The surface this antibody Fv covers on 4a-hydroxytetrahydrobiopterin dehydratase from Katanobacteria centers on a glutamate-rich helix that also carries a lysine and a tryptophan. Around it lie part of a second helix, a short stretch of strand, and the target's N-terminal segment.

Target sequence: MLKDLNHDWKIQNNKLFLSTKQKDFMACVDLINQIAQIAEKMNHHPNLYINDYRTLEIEVYTHAENKITEKDWELAEEIDKILD

Starting design: VH: QVQLVESGGGVVRPGRSLRLSCAASGFEFDDYSFNWVRQAPGKGLEWVAYIRLLLGTTYYRDSVKGRFTISRDDSKNTLYLQMNSLRTEDTAVYYCARSEFVLLPTAGPTFLVDVWGLGTTVTVSS VL: DIVMTQSPLSLSVTPGEPASISCRSSQSLISKKGNNQLDWYLQKPGHSPQLLIYLASNRASGVPDRFSGSGSGTEYTLKISRVEAEDVGVYYCMQNLSNPYTFGQGTKLEIK

The two are predicted to dock like this:
């Protein structure tokens, strides 16, 4: 039922957060496009940032409740699959 | 009042089909994952199937894979179990059950199977 | 599948006395985050199951403090400090670490 997250996700300020360094800027953009497709299908969306042009930062929480919900965890599981 | 009510049970011969329904009330249905759990006469509890809330991803015990289909209709606040090719070993009381997501600060996430219906009886006999 | 083994399978207790139920798993129930993914349920006669304990030691809402859970890894214990008449029923442990989720075979608690 509940899947362990494989990457170094952190729980900070009632949010799921992951920072991952990629090969280059376009690798970050390619991941963002893959994440966006699944987020649209789920109708549940993360915040996504590219910092230092190859660091992808991902932030997931339920704004209406200002906390991490099952929807956030399900989205993080799908993002995990994309990141391997 | 938080409530789950199963229906659709009955007596059928092997090889037939039944569809169970579980009507939910008193909570926001589309915020939860759901289970079917069964209990054969005089026996213990056996998890059968589970469905997630966003993608509707499903999971089944091996003995029912390919024969049973769990589904949900969020517009009707209803969970279903379609049971095809029924066997005598499927004879049981079937419960629907809600999974509550809990995230503990130091412990990470878990699910609590916290609300159970009253059960509906399925009897498969010759 | 993770096999859950309970002992004893039947227990007869004088009211006011303690009771203890053991649950053993065929593999560790510790998640990557260090949680013991073990829950306890009570099924009273004629009723559906109700959650008592989650993550080995946390009482569910409305559960009296005479119920406590402990253990780690493959060995878990449910204790009732003073058994009351309303505690009669069948107690199940369940692992929710991995699919398929599995229950112990149950421990029937009766009053002497």
């Amino acid at each position: 039922m509940l899947k362990d997250l494989n990457h170094d996700w952190k729980i900070q300020n009632n949010k799921l957060f992951l920072s991952t360094k990629q090969k280059d800027f376009m690798a970050c953009v390619d991941l963002i496009n893959q994440i966006a497709q699944i987020a649209e299908k789920m109708n549940h969306h993360p915040n996504l940032y590219i910092n230092d042009y190859r660091t992808l930062e991902i932030e997931v929480y339920t704004h209406a409740e200002n906390k991490i919900t099952e929807k956030d965890w399900e989205l993080a599981e799908e993002i995990d699959k994309i990141l391997d | 009042q938080v409530q789950l009510v199963e229906s659709g049970g009955g007596v059928v011969r092997p090889g037939r089909s039944l569809r169970l329904s579980c009507a939910a009330s008193g909570f926001e249905f589309d915020d939860y994952s759901f289970n079917w759990v069964r209990q054969a006469p005089g026996k213990g509890l056996e998890w059968v199937a589970y469905i997630r809330l966003l993608l509707g991803t499903t999971y089944y015990r091996d003995s029912v894979k390919g024969r049973f289909t769990i589904s949900r209709d969020d517009s009707k606040n209803t969970l279903y179990l379609q049971m095809n090719s029924l066997r005598t070993e499927d004879t049981a009381v079937y419960y629907c059950a809600r999974s509550e997501f809990v995230l503990l600060p130091t412990a990470g996430p878990t699910f609590l199977v916290d609300v159970w219906g009253l059960g509906t009886t399925v009897t498969v006999s010759s | 599948d993770i096999v859950m083994t309970q002992s004893p399978l039947s227990l007869s207790v004088t009211p006011g006395e303690p009771a203890s139920i053991s649950c053993r798993s065929s593999q560790s129930l510790i998640s990557k985050k260090g949680n013991n993914q073990l829950d306890w349920y009570l099924q009273k006669p004629g009723h559906s199951p109700q959650l008592l304990i989650y993550l080995a030691s946390n009482r569910a809402s409305g559960v009296p403090d005479r119920f406590s859970g402990s253990g780690s890894g493959t060995e878990y214990t449910l204790k009732i400090s003073r058994v009351e008449a309303e505690d009669v029923g069948v107690y199940y442990c369940m692992q929710n670490l991995s699919n398929p989720y599995t229950f112990g075979q149950g421990t029937k608690l009766e009053i002497k």

HC and LC mark the binder's heavy and light chains, and residues without either label belong to the target. Numbering runs sequentially along each chain, without a standard antibody scheme. Every structure and every effect on binding here comes from computation, not experiment.

At the start, CDR-H2 lies across the two helices, CDR-H3 reaches from E70 and W73 to L2 and I11, and the light chain meets the N-terminal segment.

True or false: changing F to Q at HC position 101 would outperform the starting design in binding the target?

Result: False, it is predicted to underperform badly. HC F101, in CDR-H3, rests against L2, T69, E70 and W73. The mutant cannot be placed on the target with confidence, so its contacts are unknown, but a flexible polar amide is probably a poor substitute for that nonpolar ring.

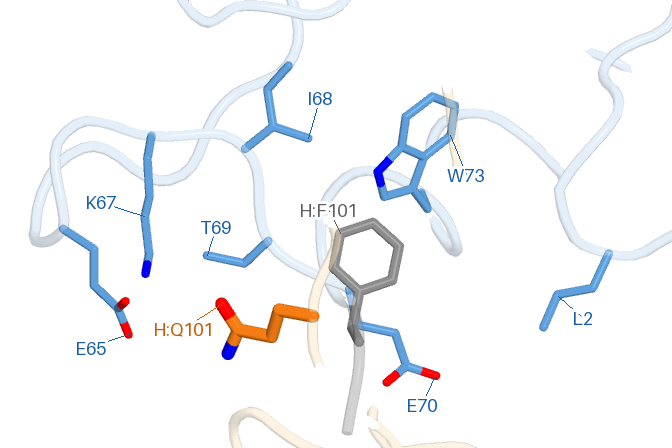
F to Q at HC position 101, with the old side chain in gray, the new one in orange, and target residues including L2, T69, E70 and W73 in blue. The close-ups each come from a single predicted structure, whose polar contacts are dashed; the text counts only contacts that most of the models share.

Any binding penalty from L to W at HC position 53?

Result: Yes, a large predicted penalty. This CDR-H2 leucine nestles against E70 and K71. With tryptophan, no reliable bound arrangement emerges, which may mean that the bulky indole does not fit so close to the helix.

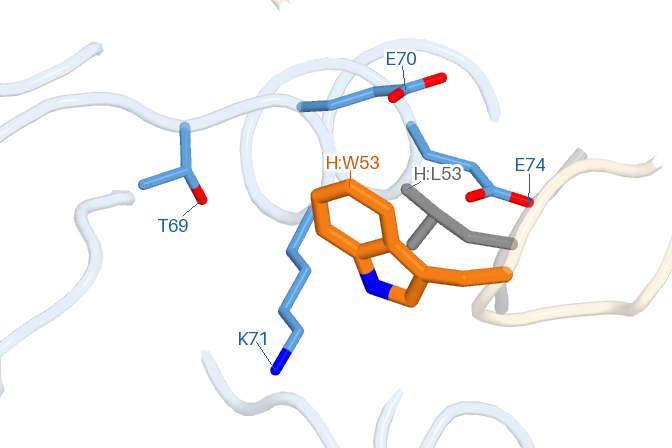
L to W at HC position 53, beside target E70, K71 and E74.

What is the verdict on S to Y at HC position 33: a help, a hindrance, or neither?

Result: A hindrance to predicted binding. The CDR-H1 serine hydrogen bonds to E70. Tyrosine only leans on that glutamate and bonds to the backbone of M1 instead, while HC R52 loses its salt bridge to E70. A small hydroxyl side chain seems the better match here.

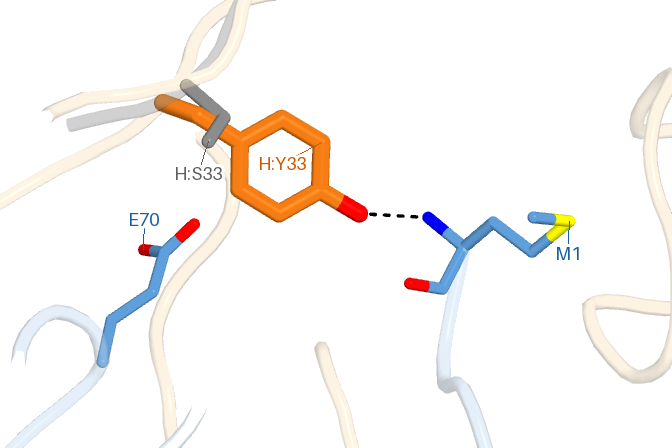
S to Y at HC position 33, with target M1 and E70.

So if we change R to L at HC position 52, does binding go down?

Result: Yes, it is predicted to drop. The CDR-H2 arginine forms salt bridges with E70 and E77 and lies against E74. Leucine keeps only the E74 contact, and the likely cost is leaving this acidic patch without a positive partner.

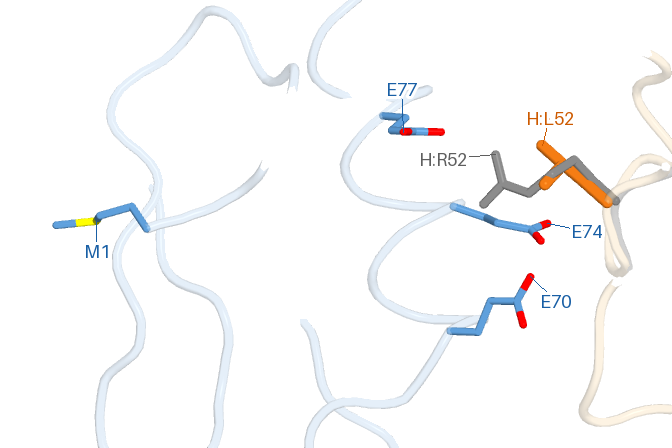
R to L at HC position 52, facing target E70, E74 and E77.

True or false: the mutant with F to Y at HC position 111 would beat the best design so far, still the starting one?

Result: False, the two are predicted to tie. Either ring at this CDR-H3 position touches M1, L2 and E70. The added hydroxyl hydrogen bonds to E70, but the salt bridge from HC R52 to that residue disappears, so gain and loss may cancel.

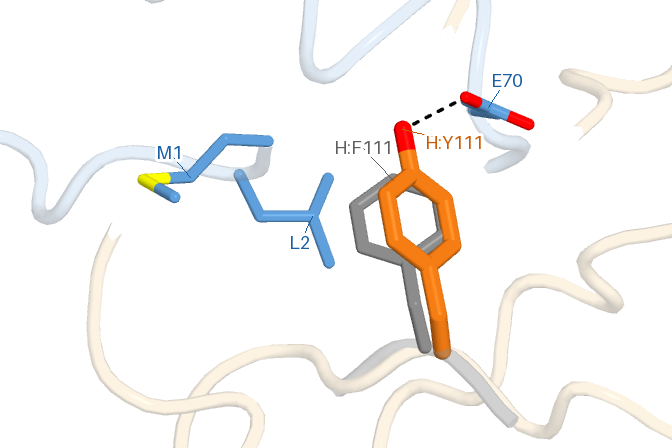
F to Y at HC position 111, near target M1, L2 and E70.

Is there a binding penalty for R to K at HC position 52?

Result: None is predicted, and no bonus either. Lysine gives up the salt bridge to E70 but keeps the one to E77, along with the E74 contact. Set beside the leucine mutant, this suggests that a positive charge reaching E77 is enough.

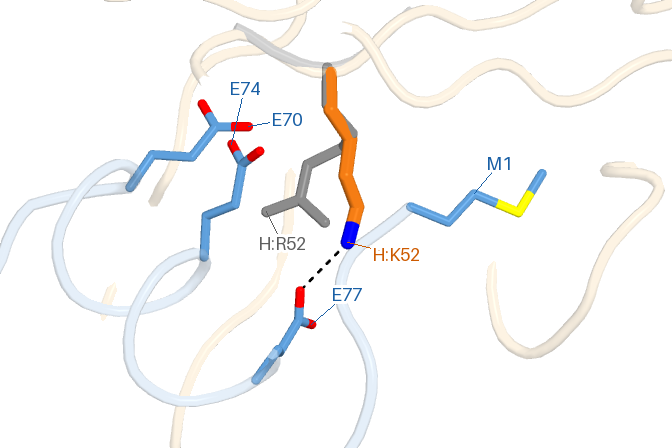
R to K at HC position 52, with target E70, E74 and E77.

Is R to Y at HC position 52 a help, a hindrance, or neither for binding?

Result: A hindrance, as modelled. Tyrosine lies against E74 and E77 and hydrogen bonds to both E77 and the M1 backbone. These neutral interactions apparently cannot replace a salt bridge.

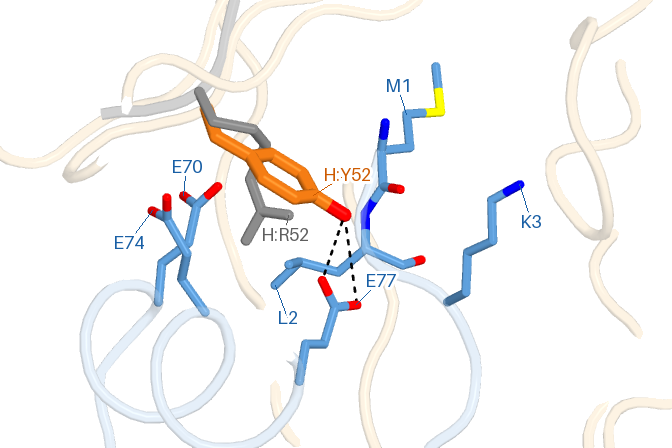
R to Y at HC position 52, among target M1, E70, E74 and E77.

If we introduce Q to Y at LC position 37, does binding go down?

Result: No, predicted binding goes up. The CDR-L1 glutamine has no lasting contact with the target, whereas tyrosine reaches K3, plausibly offering its ring to the lysine's hydrocarbon stem. The heavy chain also adjusts: HC R52 and HC F101 gain contact with M1, and E70 picks up a hydrogen bond from HC Y50 while losing HC R52 and HC F111. This mutant becomes the best design so far, and the change carries forward.

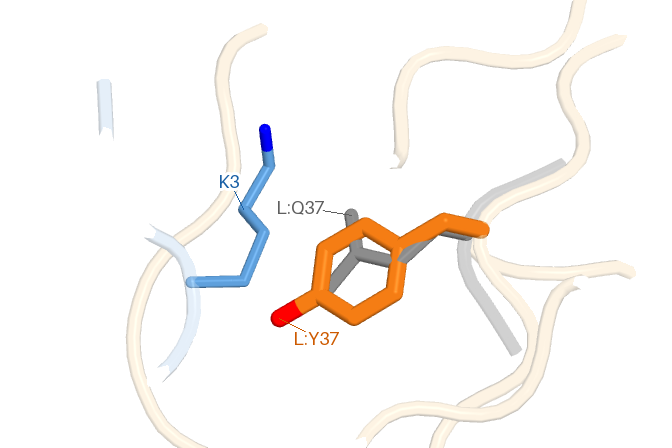
Q to Y at LC position 37, next to target K3.

True or false: adding F to Y at HC position 101 would improve on the best design so far?

Result: False, it is expected to bind far less well. Tyrosine still meets T69, E70 and W73, but loses the phenylalanine's contacts with M1 and I68, and HC L103 parts from W73. Together with the glutamine mutant, this points to a site that tolerates polar groups poorly, even a single hydroxyl.

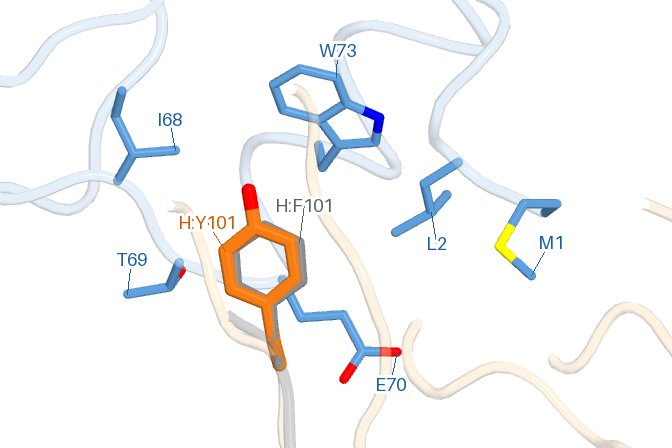
F to Y at HC position 101, with target M1, I68, T69, E70 and W73.

Any cost to binding from T to I at HC position 110?

Result: Yes, a computed penalty. The CDR-H3 threonine only grazes M1, and isoleucine makes no steady contact, so direct interactions explain little. The effect may be indirect, through loop shape, since HC R52, HC F101 and HC P109 all lose touch with M1.

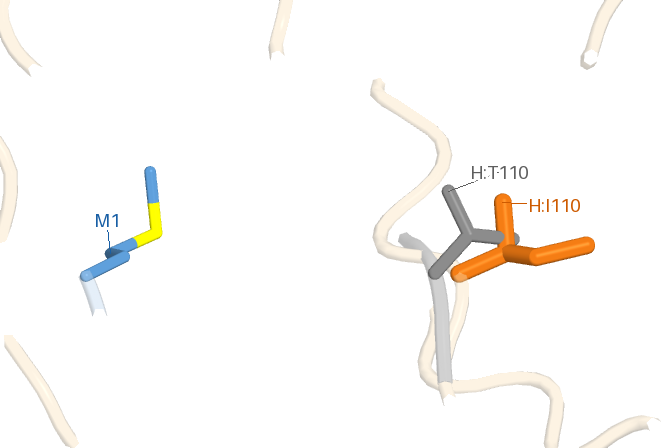
T to I at HC position 110, near target M1.

How about L to F at HC position 53: help, hindrance, or neither?

Result: A major hindrance to modelled binding. Phenylalanine touches E70 and K71 just as leucine does, but neighboring HC L54 loses its contact with H44 and its backbone hydrogen bond to E74. The rigid ring may be nudging the loop out of place.

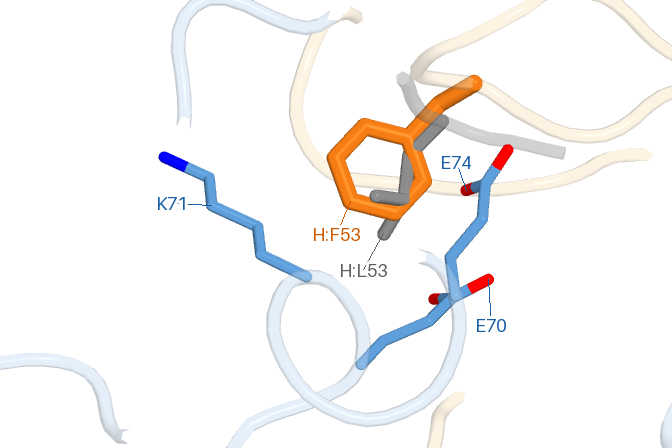
L to F at HC position 53, against target E70, K71 and E74.

So with Y to Q at LC position 101, does binding fall?

Result: Yes, it drops in the prediction. In the best design so far, this CDR-L3 tyrosine only brushes M1 and K3, and glutamine brushes M1 alone. Heavy-chain contacts with M1 and E70 also reshuffle, so the ring may support its neighbors, though its own contacts hardly account for the loss.

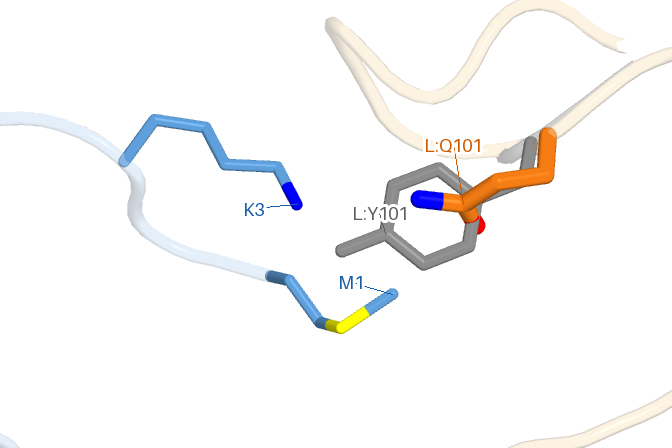
Y to Q at LC position 101, beside target M1 and K3.

True or false: P to A at HC position 109 would outperform the best design so far?

Result: True, it is predicted to bind better. The CDR-H3 proline sits against M1, K3 and W73. Alanine keeps the W73 contact and forms a backbone-to-backbone hydrogen bond with K3. Unlike proline, it has a backbone NH and no ring restricting its shape, and either could allow that pairing. HC R52 also regains its salt bridge to E70. The change is kept alongside LC Y37.

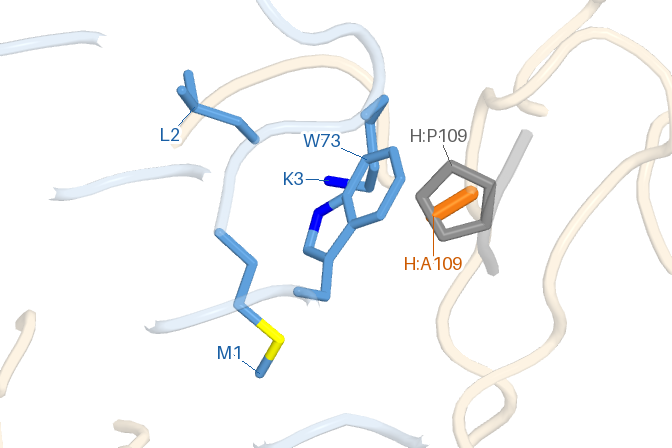
P to A at HC position 109, with target M1, K3 and W73.

Does Y to F at LC position 37 carry a binding penalty?

Result: No penalty is computed, and no bonus either. Both rings rest on K3, which suggests that the ring does the work and the hydroxyl is dispensable. Tyrosine stays.

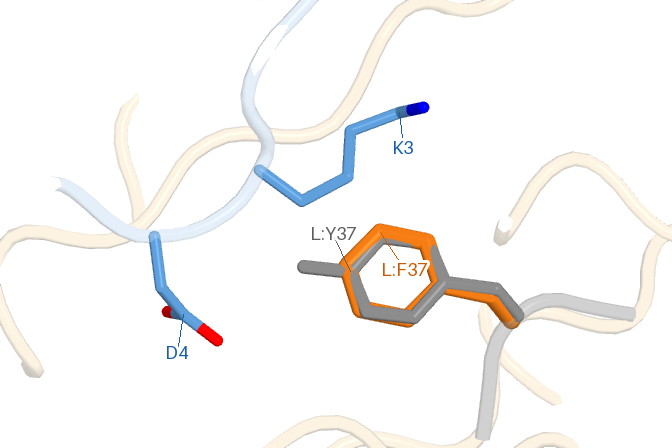
Y to F at LC position 37, near target K3 and D4.

With LC Y37 and HC A109 in place, what is the verdict on R to Y at HC position 52?

Result: A hindrance to predicted binding again. Tyrosine touches M1, E70, E74 and E77 and hydrogen bonds to E77, but the arginine's salt bridges are gone. Charge seems to matter more here than breadth of contact.

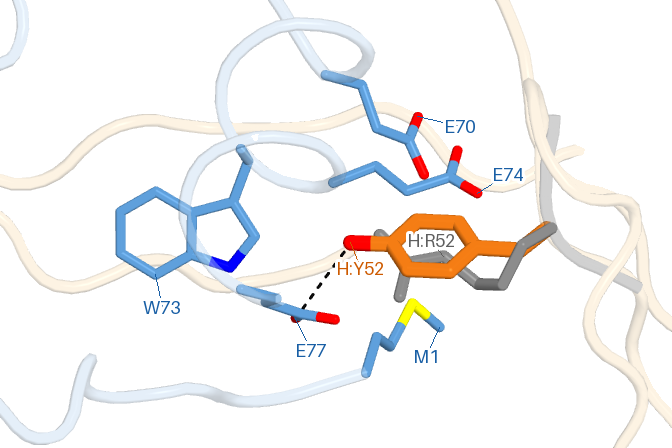
R to Y at HC position 52, alongside target M1, E70, E74 and E77.

If we introduce N to D at LC position 99, does binding weaken?

Result: No, it is expected to hold steady. The CDR-L3 asparagine has no consistent target contact, while aspartate hydrogen bonds to the M1 backbone. The cost of stripping water from a carboxylate may offset that bond. The change is not kept.

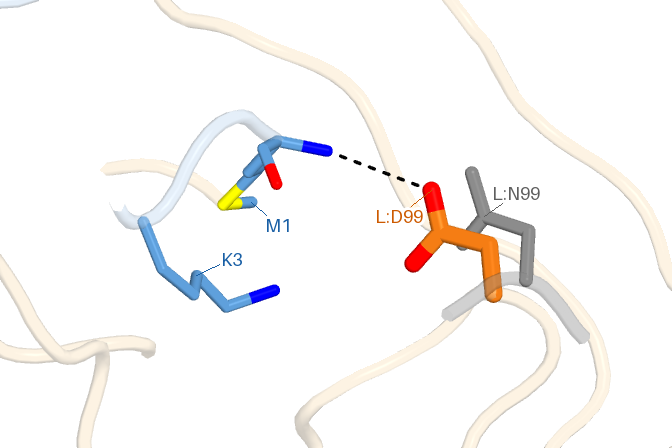
N to D at LC position 99, with target M1 and K3.

True or false: L to H at HC position 53 would give tighter binding than the best design so far?

Result: False, predicted binding is far weaker. Histidine touches only K71, losing the leucine's contact with E70 and its backbone hydrogen bond to E74. Tryptophan, phenylalanine and histidine differ in size and polarity, so their shared trouble is probably a flat, rigid shape.

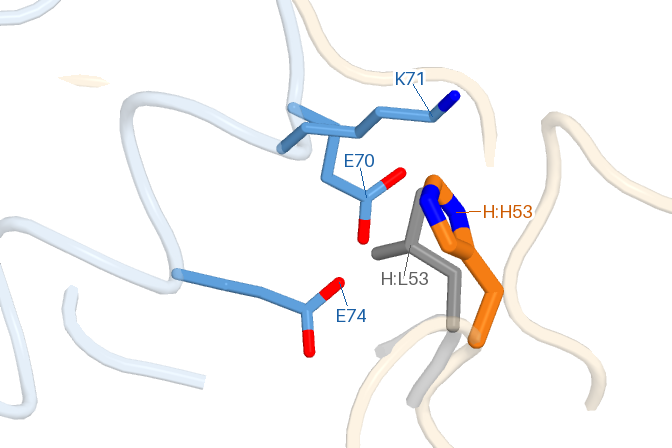
L to H at HC position 53, beside target E70, K71 and E74.

The best design overall combines Q to Y at LC position 37 with P to A at HC position 109. Its interface is modelled with confidence, and it is predicted to bind far better than the starting design.

Final design: VH: QVQLVESGGGVVRPGRSLRLSCAASGFEFDDYSFNWVRQAPGKGLEWVAYIRLLLGTTYYRDSVKGRFTISRDDSKNTLYLQMNSLRTEDTAVYYCARSEFVLLPTAGATFLVDVWGLGTTVTVSS VL: DIVMTQSPLSLSVTPGEPASISCRSSQSLISKKGNNYLDWYLQKPGHSPQLLIYLASNRASGVPDRFSGSGSGTEYTLKISRVEAEDVGVYYCMQNLSNPYTFGQGTKLEIK

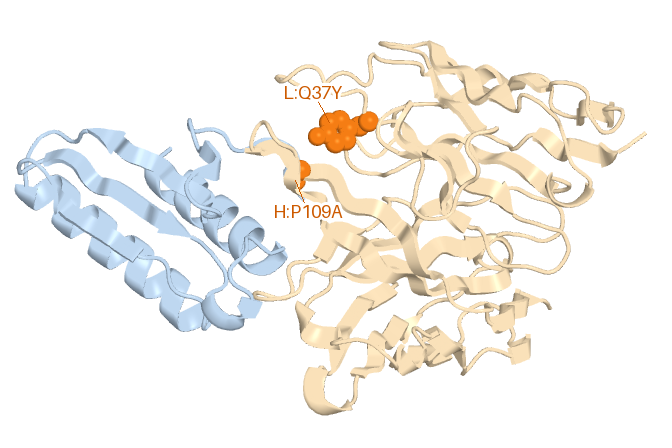
The whole final complex, with the target in pale blue, the binder in pale orange, and the side chains that differ from the start as orange spheres.

So what does this target want from a binder? Along the acidic helix, the predictions favor phenylalanine at HC 101 against W73, leucine at HC 53 against E70 and K71, and arginine or lysine at HC 52 to pair with E77. Serine suits HC 33, and either phenylalanine or tyrosine serves at HC 111. HC L54 and HC L55 cover the patch around M42, though no mutant tests them.

At the N-terminal segment, the predictions favor engaging K3, with an aromatic ring at LC 37 and alanine in place of proline at HC 109, while retaining HC T110 and LC Y101. They argue most strongly against polar groups at HC 101 and aromatic rings at HC 53, and also against a neutral residue at HC 52. An extra side-chain hydrogen bond, as at HC 111 or LC 99, is not enough by itself to improve predicted binding.